# Reading an antibody interface on a DUF1330 protein

A helical lysine is the most distinctive residue of this site, with five light-chain side chains gathered around it in the starting model. It belongs to our target, a DUF1330 domain-containing protein from Prochlorococcus, which offers an antibody Fv a mostly helical surface of charged and aliphatic residues. Nothing here is measured: structures and binding effects alike are computed predictions.

Target sequence: MDKKGAKGYWINTATVVNPELFADYVEQVVPWLASVEGTIFAKDTDPHGKEGTEGANFAVICEFPSMRAAIDAYESAEYKEIGKIRKAATGNGTFTIIEGMDEAQRLRRAMGKK

Starting Fv: VH: QVQLQESGPGLVKPSETLSLTCTVSGFPVTSYKNHWVRQAPGKGLEWLGVILPTGITHYNTPFTSRLTISVDTSKNQFSLKLSSVTAADTAVYYCARADLRVLDHWGQGTLVTVSS VL: EIVLTQSPDFQSVTPKEKVTITCRASQSINLMLHWYQQKPDQSPKLLIKHAETLESGIPSRFSGSGSGTDFTLTINSLEAEDAATYYCQQSFSRPLTFGQGTKLEIK

Predicted structure:
């Protein structure tokens, strides 16, 4: 049984080298994200890249209902094909999938409780 | 069932305008990027241009001054006009639909001959 | 603009043989390379998309591989119906370009 309230996140930084191709990726991925209950949590077209991401000119965080949803979306046949467009449009980049803290975990940390 | 079909005159006189229409079914013409490609007899495939769902067009460099691609949403059609044709424009003309930057469905093609 | 060079231009093959057709791009196109089959008097038919993904309805004897500049289409056990001209095509950047074609005939 999955923990309630814990979200999954895609964290992606990219150095876009083919803007036309990347625009096609965005056009395809945005409606598809909605179909897998993904939403754009944050997007930055001029991020402050640090420590290996200094060349990044695009960053996005996508939020999913759970870690399983985030992983399943990335590993789906649909994203496998859409993601090839992203990879072709970008040079160096990072793509990490993480599980967020649920509400109880966040409250305990914020209050300093053990 | 996705289908595309070209139509238009098979014979065009030099210096006149070649005009073709692609009728699509199984999808709204405004939901995909739609392309024109041609093939001269015995030759390879040549990309002519594309019209996007937004109505924006992009043309291959040799054709930018002569080519117009347009859409008629009420008829679910998109069209090609190529002005000032010569014998070099004799070819089979194909319309095609793109999905994820791949031409996944093609019309059956129509031969256009440029001759006096 | 990106030039695609196919090899060979022509090949006469025996049924059941393995056939390999190559496509070389003049610059890296990552995985944005597609393969089409064209039989006489027919339109091109999509076989392989994005270098390696088999289009729905295409027999599994067809496969694609490669990335960057070098790509391969393989027919593992040639059938008589596979006699056709094969084209690679890139969609990395406009203008879209095609290879010159490889004609396969059955001995």
């Amino acid at each position: 049984m999955d923990k309630k309230g814990a979200k999954g996140y895609w964290i992606n930084t990219a150095t876009v080298v083919n803007p036309e191709l990347f625009a096609d990726y965005v056009e395809q991925v945005v409606p598809w994200l909605a179909s897998v209950e993904g939403t754009i949590f944050a997007k930055d077209t001029d991020p402050h890249g640090k420590e290996g991401t200094e060349g990044a000119n695009f960053a996005v965080i996508c939020e999913f209902p759970s870690m399983r949803a985030a992983i399943d979306a990335y590993e789906s046949a649909e994203y496998k094909e859409i993601g090839k467009i992203r990879k072709a449009a970008t040079g160096n980049g990072t793509f990490t999938i993480i599980e967020g803290m649920d509400e109880a975990q966040r409250l305990r940390r914020a209050m300093g409780k053990k | 069932q996705v289908q595309l079909q070209e139509s238009g005159p098979g014979l065009v006189k030099p210096s006149e305008t070649l005009s073709l229409t692609c009728t699509v079914s199984g999808f709204p013409v405004t939901s995909y990027k739609n392309h024109w490609v041609r093939q001269a007899p015995g030759k390879g495939l040549e990309w002519l241009g594309v019209i996007l769902p937004t109505g924006i067009t992009h043309y291959n460099t040799p054709f930018t001054s002569r080519l117009t691609i347009s859409v008629d949403t009420s008829k679910n059609q998109f069209s090609l006009k190529l002005s000032s044709v010569t014998a070099a424009d004799t070819a089979v003309y194909y319309c095609a639909r793109a999905d994820l930057r791949v031409l996944d469905h093609w019309g059956q093609g129509t031969l256009v001959t440029v001759s006096s | 603009e990106i030039v695609l060079t196919q090899s060979p231009d022509f090949q006469s093959v025996t049924p059941k043989e393995k056939v390999t057709i190559t496509c070389r791009a003049s610059q890296s196109i990552n995985l944005m390379l597609h393969w089409y089959q064209q039989k006489p008097d027919q339109s091109p038919k999509l076989l392989i998309k994005h270098a390696e993904t088999l289009e729905s309805g295409i027999p599994s004897r067809f496969s694609g591989s490669g990335s960057g500049t070098d790509f391969t289409l393989t027919i593992n056990s040639l059938e008589a119906e596979d006699a056709a001209t094969y084209y690679c095509q890139q969609s990395f950047s406009r203008p879209l370009t095609f290879g010159q074609g490889t004609k396969l005939e059955i001995k």

Numbering is sequential along each chain, without an antibody scheme. Each round modifies the baseline, the best design so far.

## Round 1

Introducing light M32F sharply lowers predicted affinity. The CDR-L1 methionine lies against target K84, I85 and A88, and with phenylalanine the complex cannot be placed reliably. A rigid ring probably fits poorly where a flexible chain can settle.

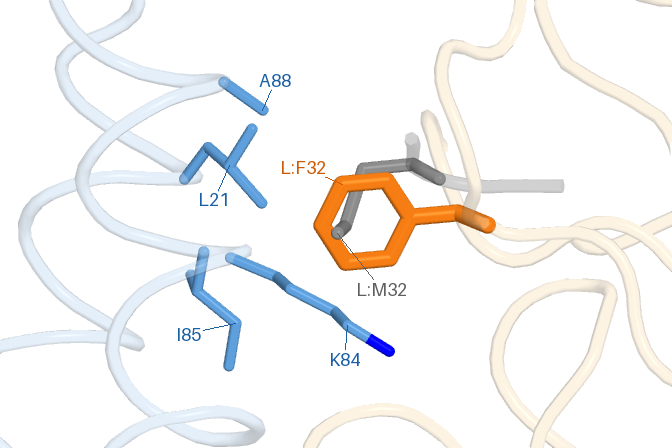
Light M32F, with the old side chain gray, the new one orange, and target L21, K84, I85 and A88 blue. Each close-up shows one of several predicted models, with close polar atoms joined by dashes; the text follows the consensus of the predictions, so the two can differ.

## Round 2

The heavy R101N variant's predicted affinity is higher than the baseline's. In CDR-H3, arginine touches target L21 and forms a salt bridge with D24. Asparagine gives up both but still rests against D24 and hydrogen-bonds to it, while heavy L100 loses contact with target I82. A compact polar group may fit more easily, though the contacts alone do not explain the gain. We carry R101N forward.

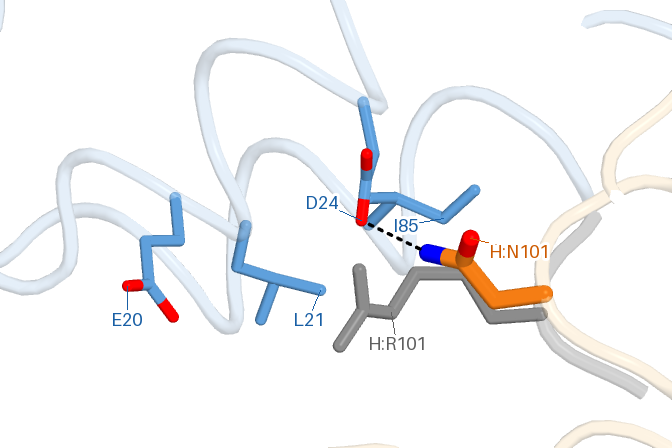
Heavy R101N beside target E20, L21, D24 and I85.

## Round 3

Under light H50F/F92L/R94K, the modelled interaction is strongly disfavoured. In CDR-L2, phenylalanine touches target K84 and I85 but loses histidine's hydrogen bonds with E81 and K84. Light E52 and T53 also let go of target K84 and E81, respectively, although light K49 gains a salt bridge to E81. In CDR-L3, leucine loses the packing against target L21 and A88, while lysine keeps the bridge to E20. The disrupted polar network and the lost packing could both contribute.

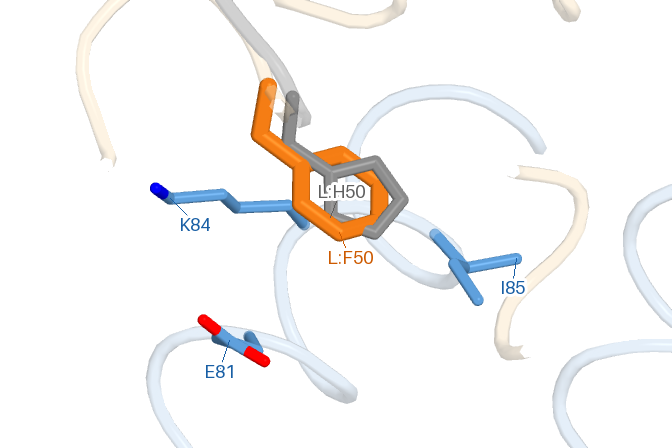
Light H50F beside target E81, K84 and I85.

## Round 4

Heavy K33Q is predicted to be a far poorer binder than the baseline. The CDR-H1 lysine forms a salt bridge with target D24, and neutral glutamine leaves no dependable arrangement. That charge pair is probably important, particularly with the heavy 101 arginine gone.

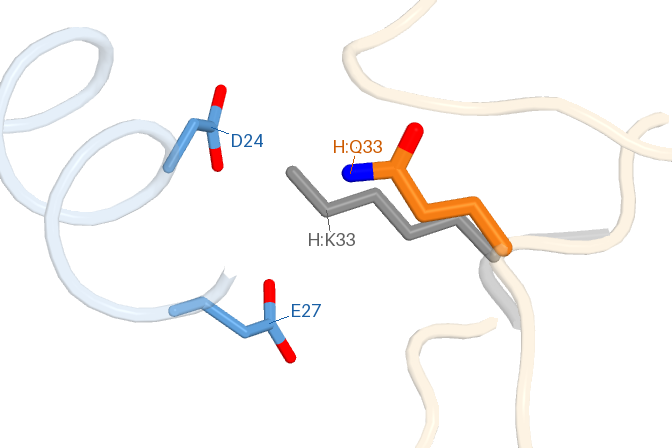
Heavy K33Q laid onto the baseline pose, near target D24 and E27.

## Round 5

If heavy K33Y and light L31G/H50L are introduced, binding is expected to weaken greatly. Together they remove the charge facing target D24, a CDR-L1 side chain touching target K84, and the histidine bonded to E81. The resulting geometry is uncertain, and we cannot apportion the loss.

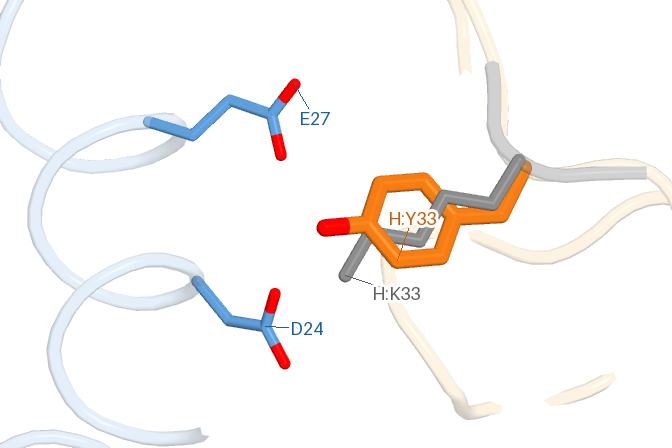
Heavy K33Y laid onto the baseline pose, near target D24 and E27.

## Round 6

Introducing heavy D99S/L100V with light L31H lowers predicted affinity. In CDR-H3, position 99 only grazes target Q28 either way, and valine keeps leucine's contacts with Q28 and I85 while adding D24. Light H31 has no stable partner, where leucine lay against target K84. That lost packing is a plausible cause, but it is not isolated.

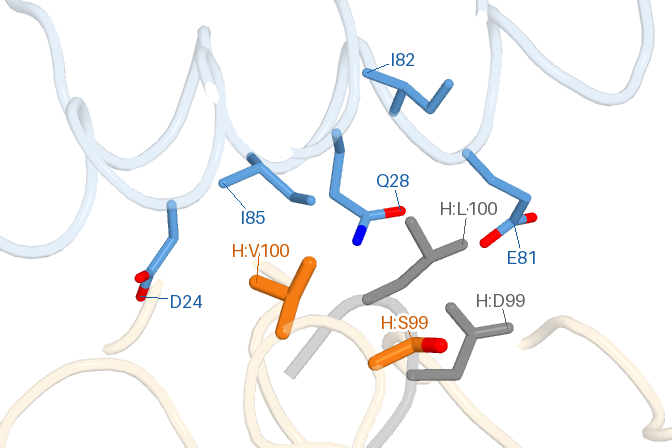
Heavy D99S/L100V among target D24, Q28, I82 and I85.

## Round 7

The light E52W variant's computed affinity falls far below the baseline's. This CDR-L2 glutamate pairs with target K84, and tryptophan yields no trustworthy placement. Lost charge, added bulk or both could be responsible.

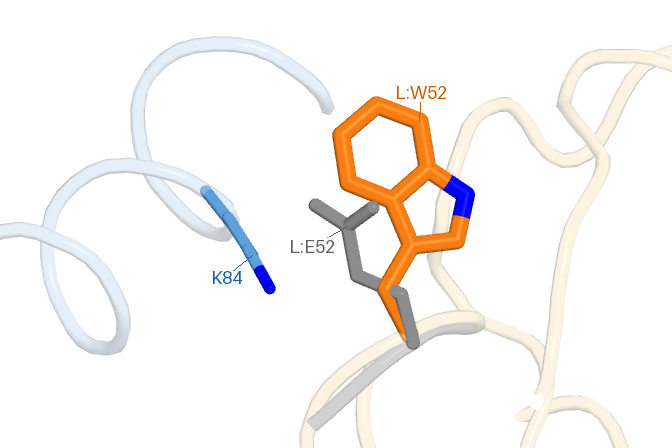
Light E52W superimposed on the baseline pose, beside target K84.

## Round 8

With heavy P53G and light L31T/T53Y, the interaction is predicted to be strongly disfavoured. The CDR-H2 proline only brushes target E27, whereas light L31 touches target K84 and light T53, in CDR-L2, hydrogen-bonds to both E81 and K84. Tyrosine may crowd that pair and glycine may loosen its loop, but the variant's structure is too uncertain to tell.

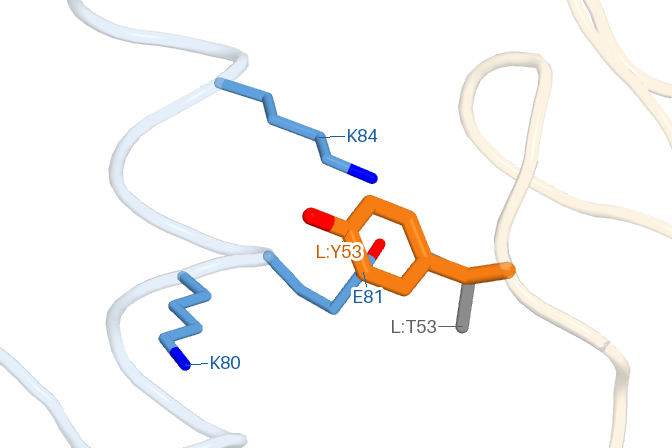
Light T53Y superimposed on the baseline pose, near target K80, E81 and K84.

## Round 9

Light N30S is predicted to be on par with the baseline. Asparagine and serine both rest against target A88 from CDR-L1, so either small polar residue seems adequate. We keep asparagine.

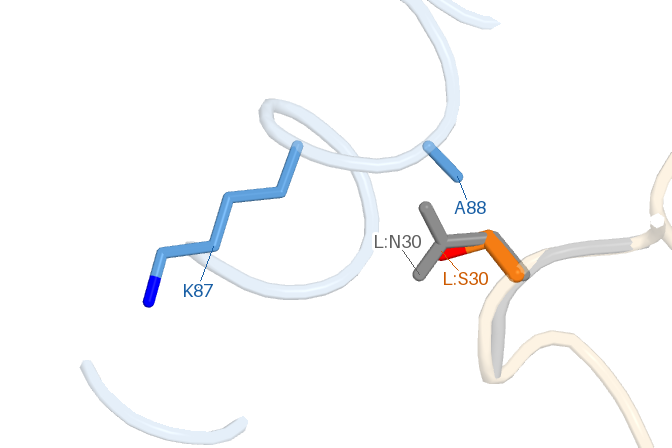
Light N30S beside target K87 and A88.

## Round 10

If light H50N is introduced, modelled binding weakens severely. Histidine hydrogen-bonds to target E81 and meets K84 through packing and a backbone hydrogen bond; asparagine gives no well-defined complex. Polarity alone appears insufficient, perhaps because the ring's reach and shape are needed too.

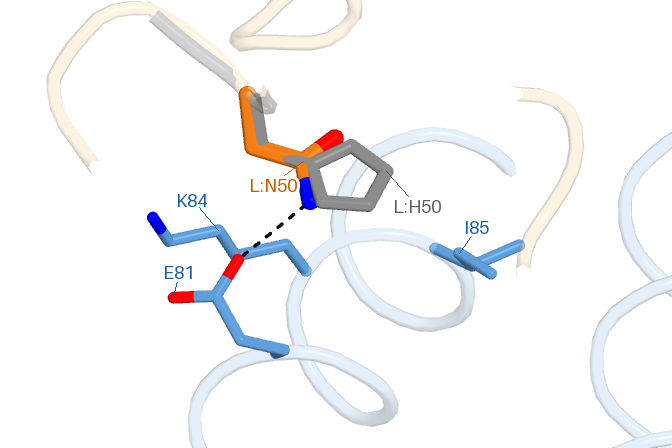
Light H50N near target E81, K84 and I85.

## Round 11

Introducing light R94K leaves predicted affinity about the same. Arginine's salt bridge with target E20 dwindles to a glancing contact, suggesting that this pair contributes little. It also points to the other two substitutions as the likelier trouble in round 3. Arginine stays.

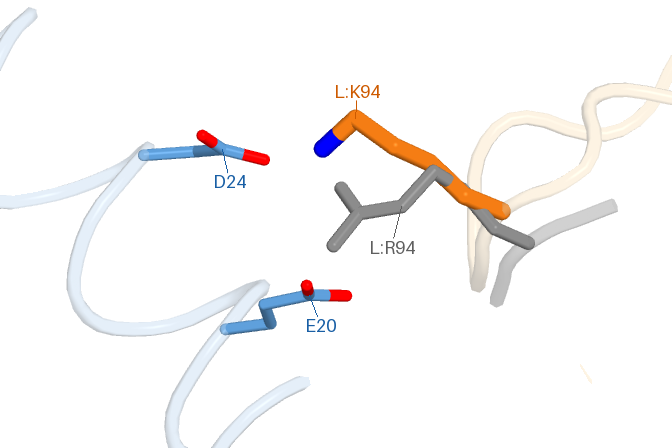
Light R94K near target E20 and D24.

## Round 12

The light N30W variant's expected affinity is far lower than the baseline's. Tryptophan still touches target A88, while across the interface heavy N101 loses its packing against target D24. The bulky ring may shift the Fv, although so small a contact change hardly explains the drop.

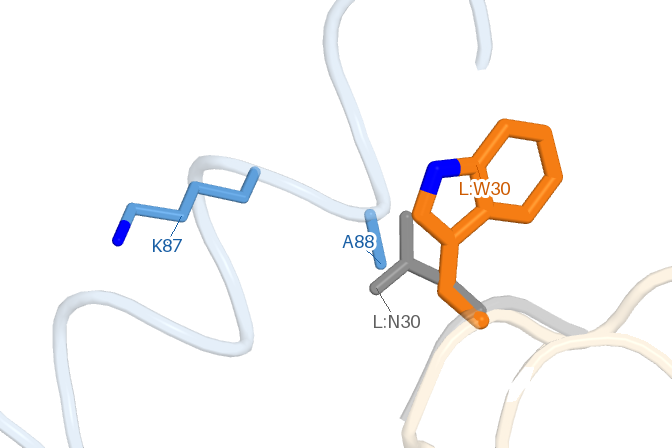
Light N30W beside target K87 and A88.

## Round 13

Under light N30W/L31W/H50D, the computed interaction is heavily disfavoured. Two large rings replace side chains touching target A88 and K84, and an acid replaces the histidine bonded to target E81. No reliable pose emerges. Crowding and charge repulsion are both plausible, and N30W is already costly alone.

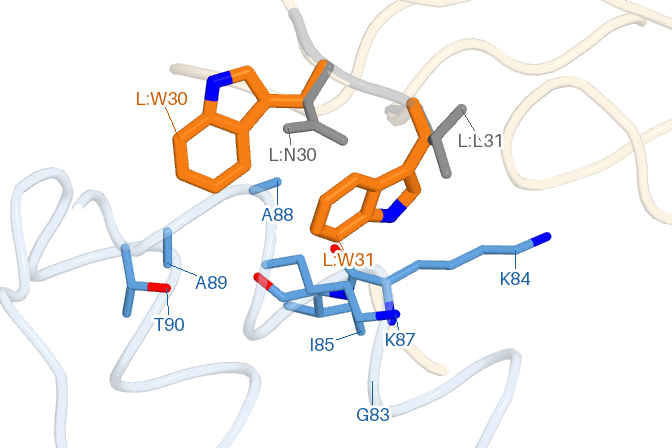
Light N30W/L31W laid onto the baseline pose, near target K84, I85, K87 and A88.

## Round 14

Light M32L/T53S/F92Y is predicted to be a poorer binder than the baseline. Leucine keeps target A88 and reaches L21, but loses methionine's contacts with K84 and I85. Serine retains both of threonine's hydrogen bonds without its packing against target E81, and tyrosine reproduces phenylalanine's contacts. Light 32 shows the largest change, making it the leading suspect.

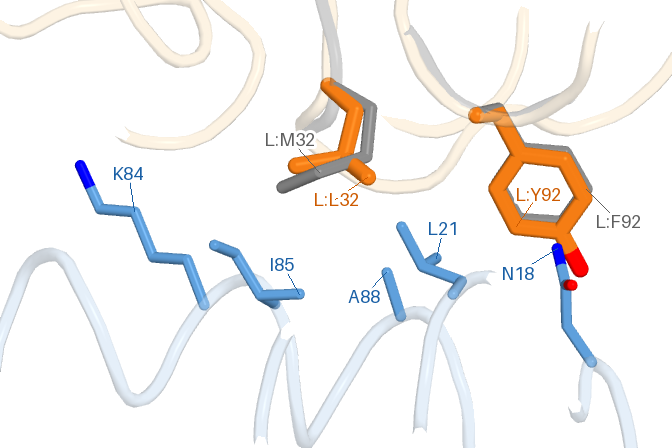
Light M32L/F92Y among target N18, L21, K84, I85 and A88.

## Round 15

If light E52D/T53S/F92Y is introduced, binding is predicted to improve. The shorter aspartate preserves the salt bridge with target K84, and serine keeps the hydrogen bonds to E81 and K84. Tyrosine retains the backbone hydrogen bond with target N18 and the contacts with L21 and A88, and now also leans against N18.

Round 14 shares two of these substitutions, so the difference lies in keeping light M32, gaining light D52, or both. All three substitutions enter the baseline.

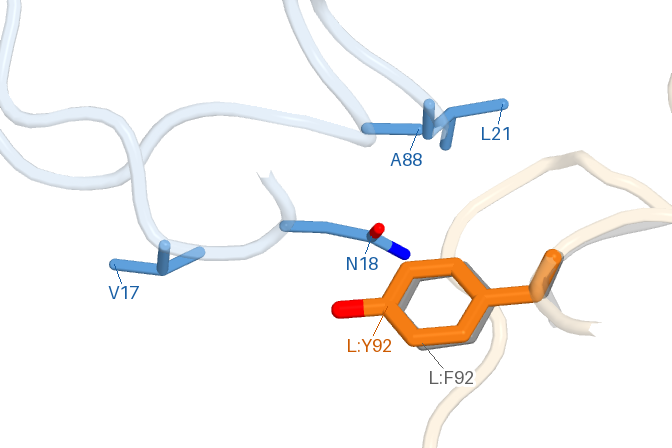
Light F92Y beside target V17, N18, L21 and A88.

## Round 16

Introducing light K49L/H50Q/Y92L greatly lowers predicted affinity. The framework lysine and its neighbouring histidine both contact target E81, while the tyrosine covers target N18, L21 and A88. The variant cannot be positioned with confidence, perhaps because both patches are disturbed at once.

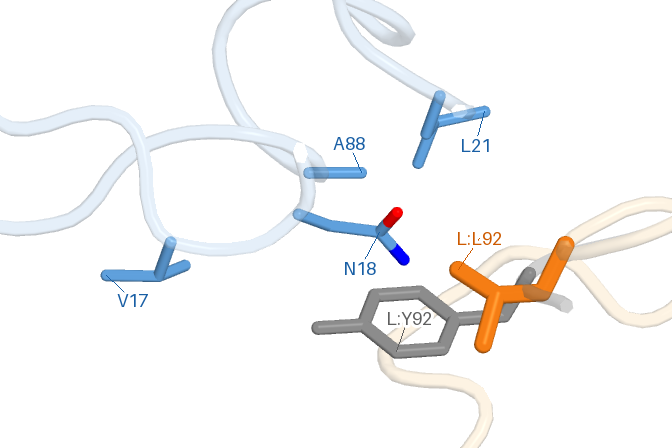
Light Y92L beside target V17, N18, L21 and A88.

## Round 17

With heavy K33Q/I56Q and light Y92F, modelled affinity is far below the baseline's. Heavy Q33 trades the salt bridge with target D24 for a hydrogen bond, and heavy 56, in CDR-H2, has no lasting contact either way. Light F92 keeps the backbone bond and target L21 but loses packing against N18 and A88.

Light H50 gains contact with target I85 and light R94 bridges to target D24, evidently without compensating. Round 4 makes the lost lysine the likeliest cause, though the other substitutions may contribute.

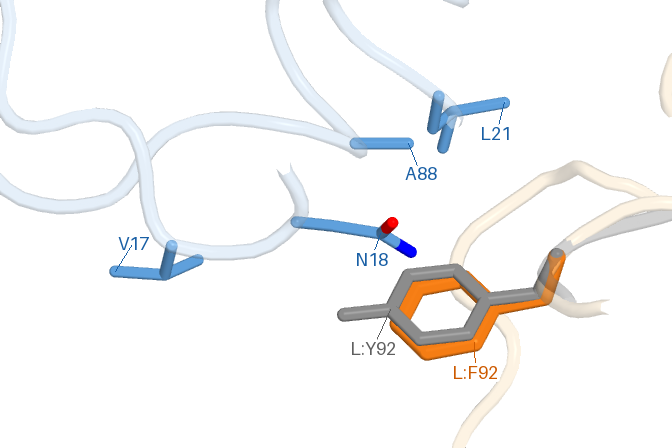
Light Y92F beside target V17, N18, L21 and A88.

## The final design and what the target wants

The best design comes from round 15 and carries heavy R101N with light E52D/T53S/F92Y. It is predicted to bind far better than the start, with moderate confidence in the modelled interface.

Final Fv: VH: QVQLQESGPGLVKPSETLSLTCTVSGFPVTSYKNHWVRQAPGKGLEWLGVILPTGITHYNTPFTSRLTISVDTSKNQFSLKLSSVTAADTAVYYCARADLNVLDHWGQGTLVTVSS VL: EIVLTQSPDFQSVTPKEKVTITCRASQSINLMLHWYQQKPDQSPKLLIKHADSLESGIPSRFSGSGSGTDFTLTINSLEAEDAATYYCQQSYSRPLTFGQGTKLEIK

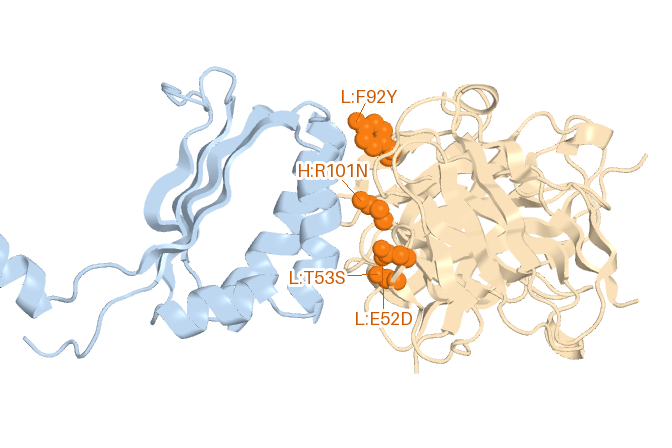
The final complex, with the target pale blue, the binder pale orange, and side chains that differ from the start as orange spheres.

The predictions favour two polar anchors. At target D24, they prefer a positive lysine at heavy 33 and a compact hydrogen-bonding asparagine at heavy 101. At target E81 and K84, they prefer histidine at light 50, an acid at light 52 and a small hydroxyl side chain at light 53.

Around these anchors, the favoured packing comes from flexible methionine at light 32, against target K84, I85 and A88, and an aromatic ring at light 92, against target L21 and A88. Leucines at light 31 and heavy 100 complete the surface, though evidence for them and for the ring comes only from combined substitutions. Light 30 accepts either small polar residue tried, and light 94 accepts arginine or lysine.

The predictions argue against neutralizing heavy K33, replacing light H50, or putting bulky aromatics at light 30, 32 or 52.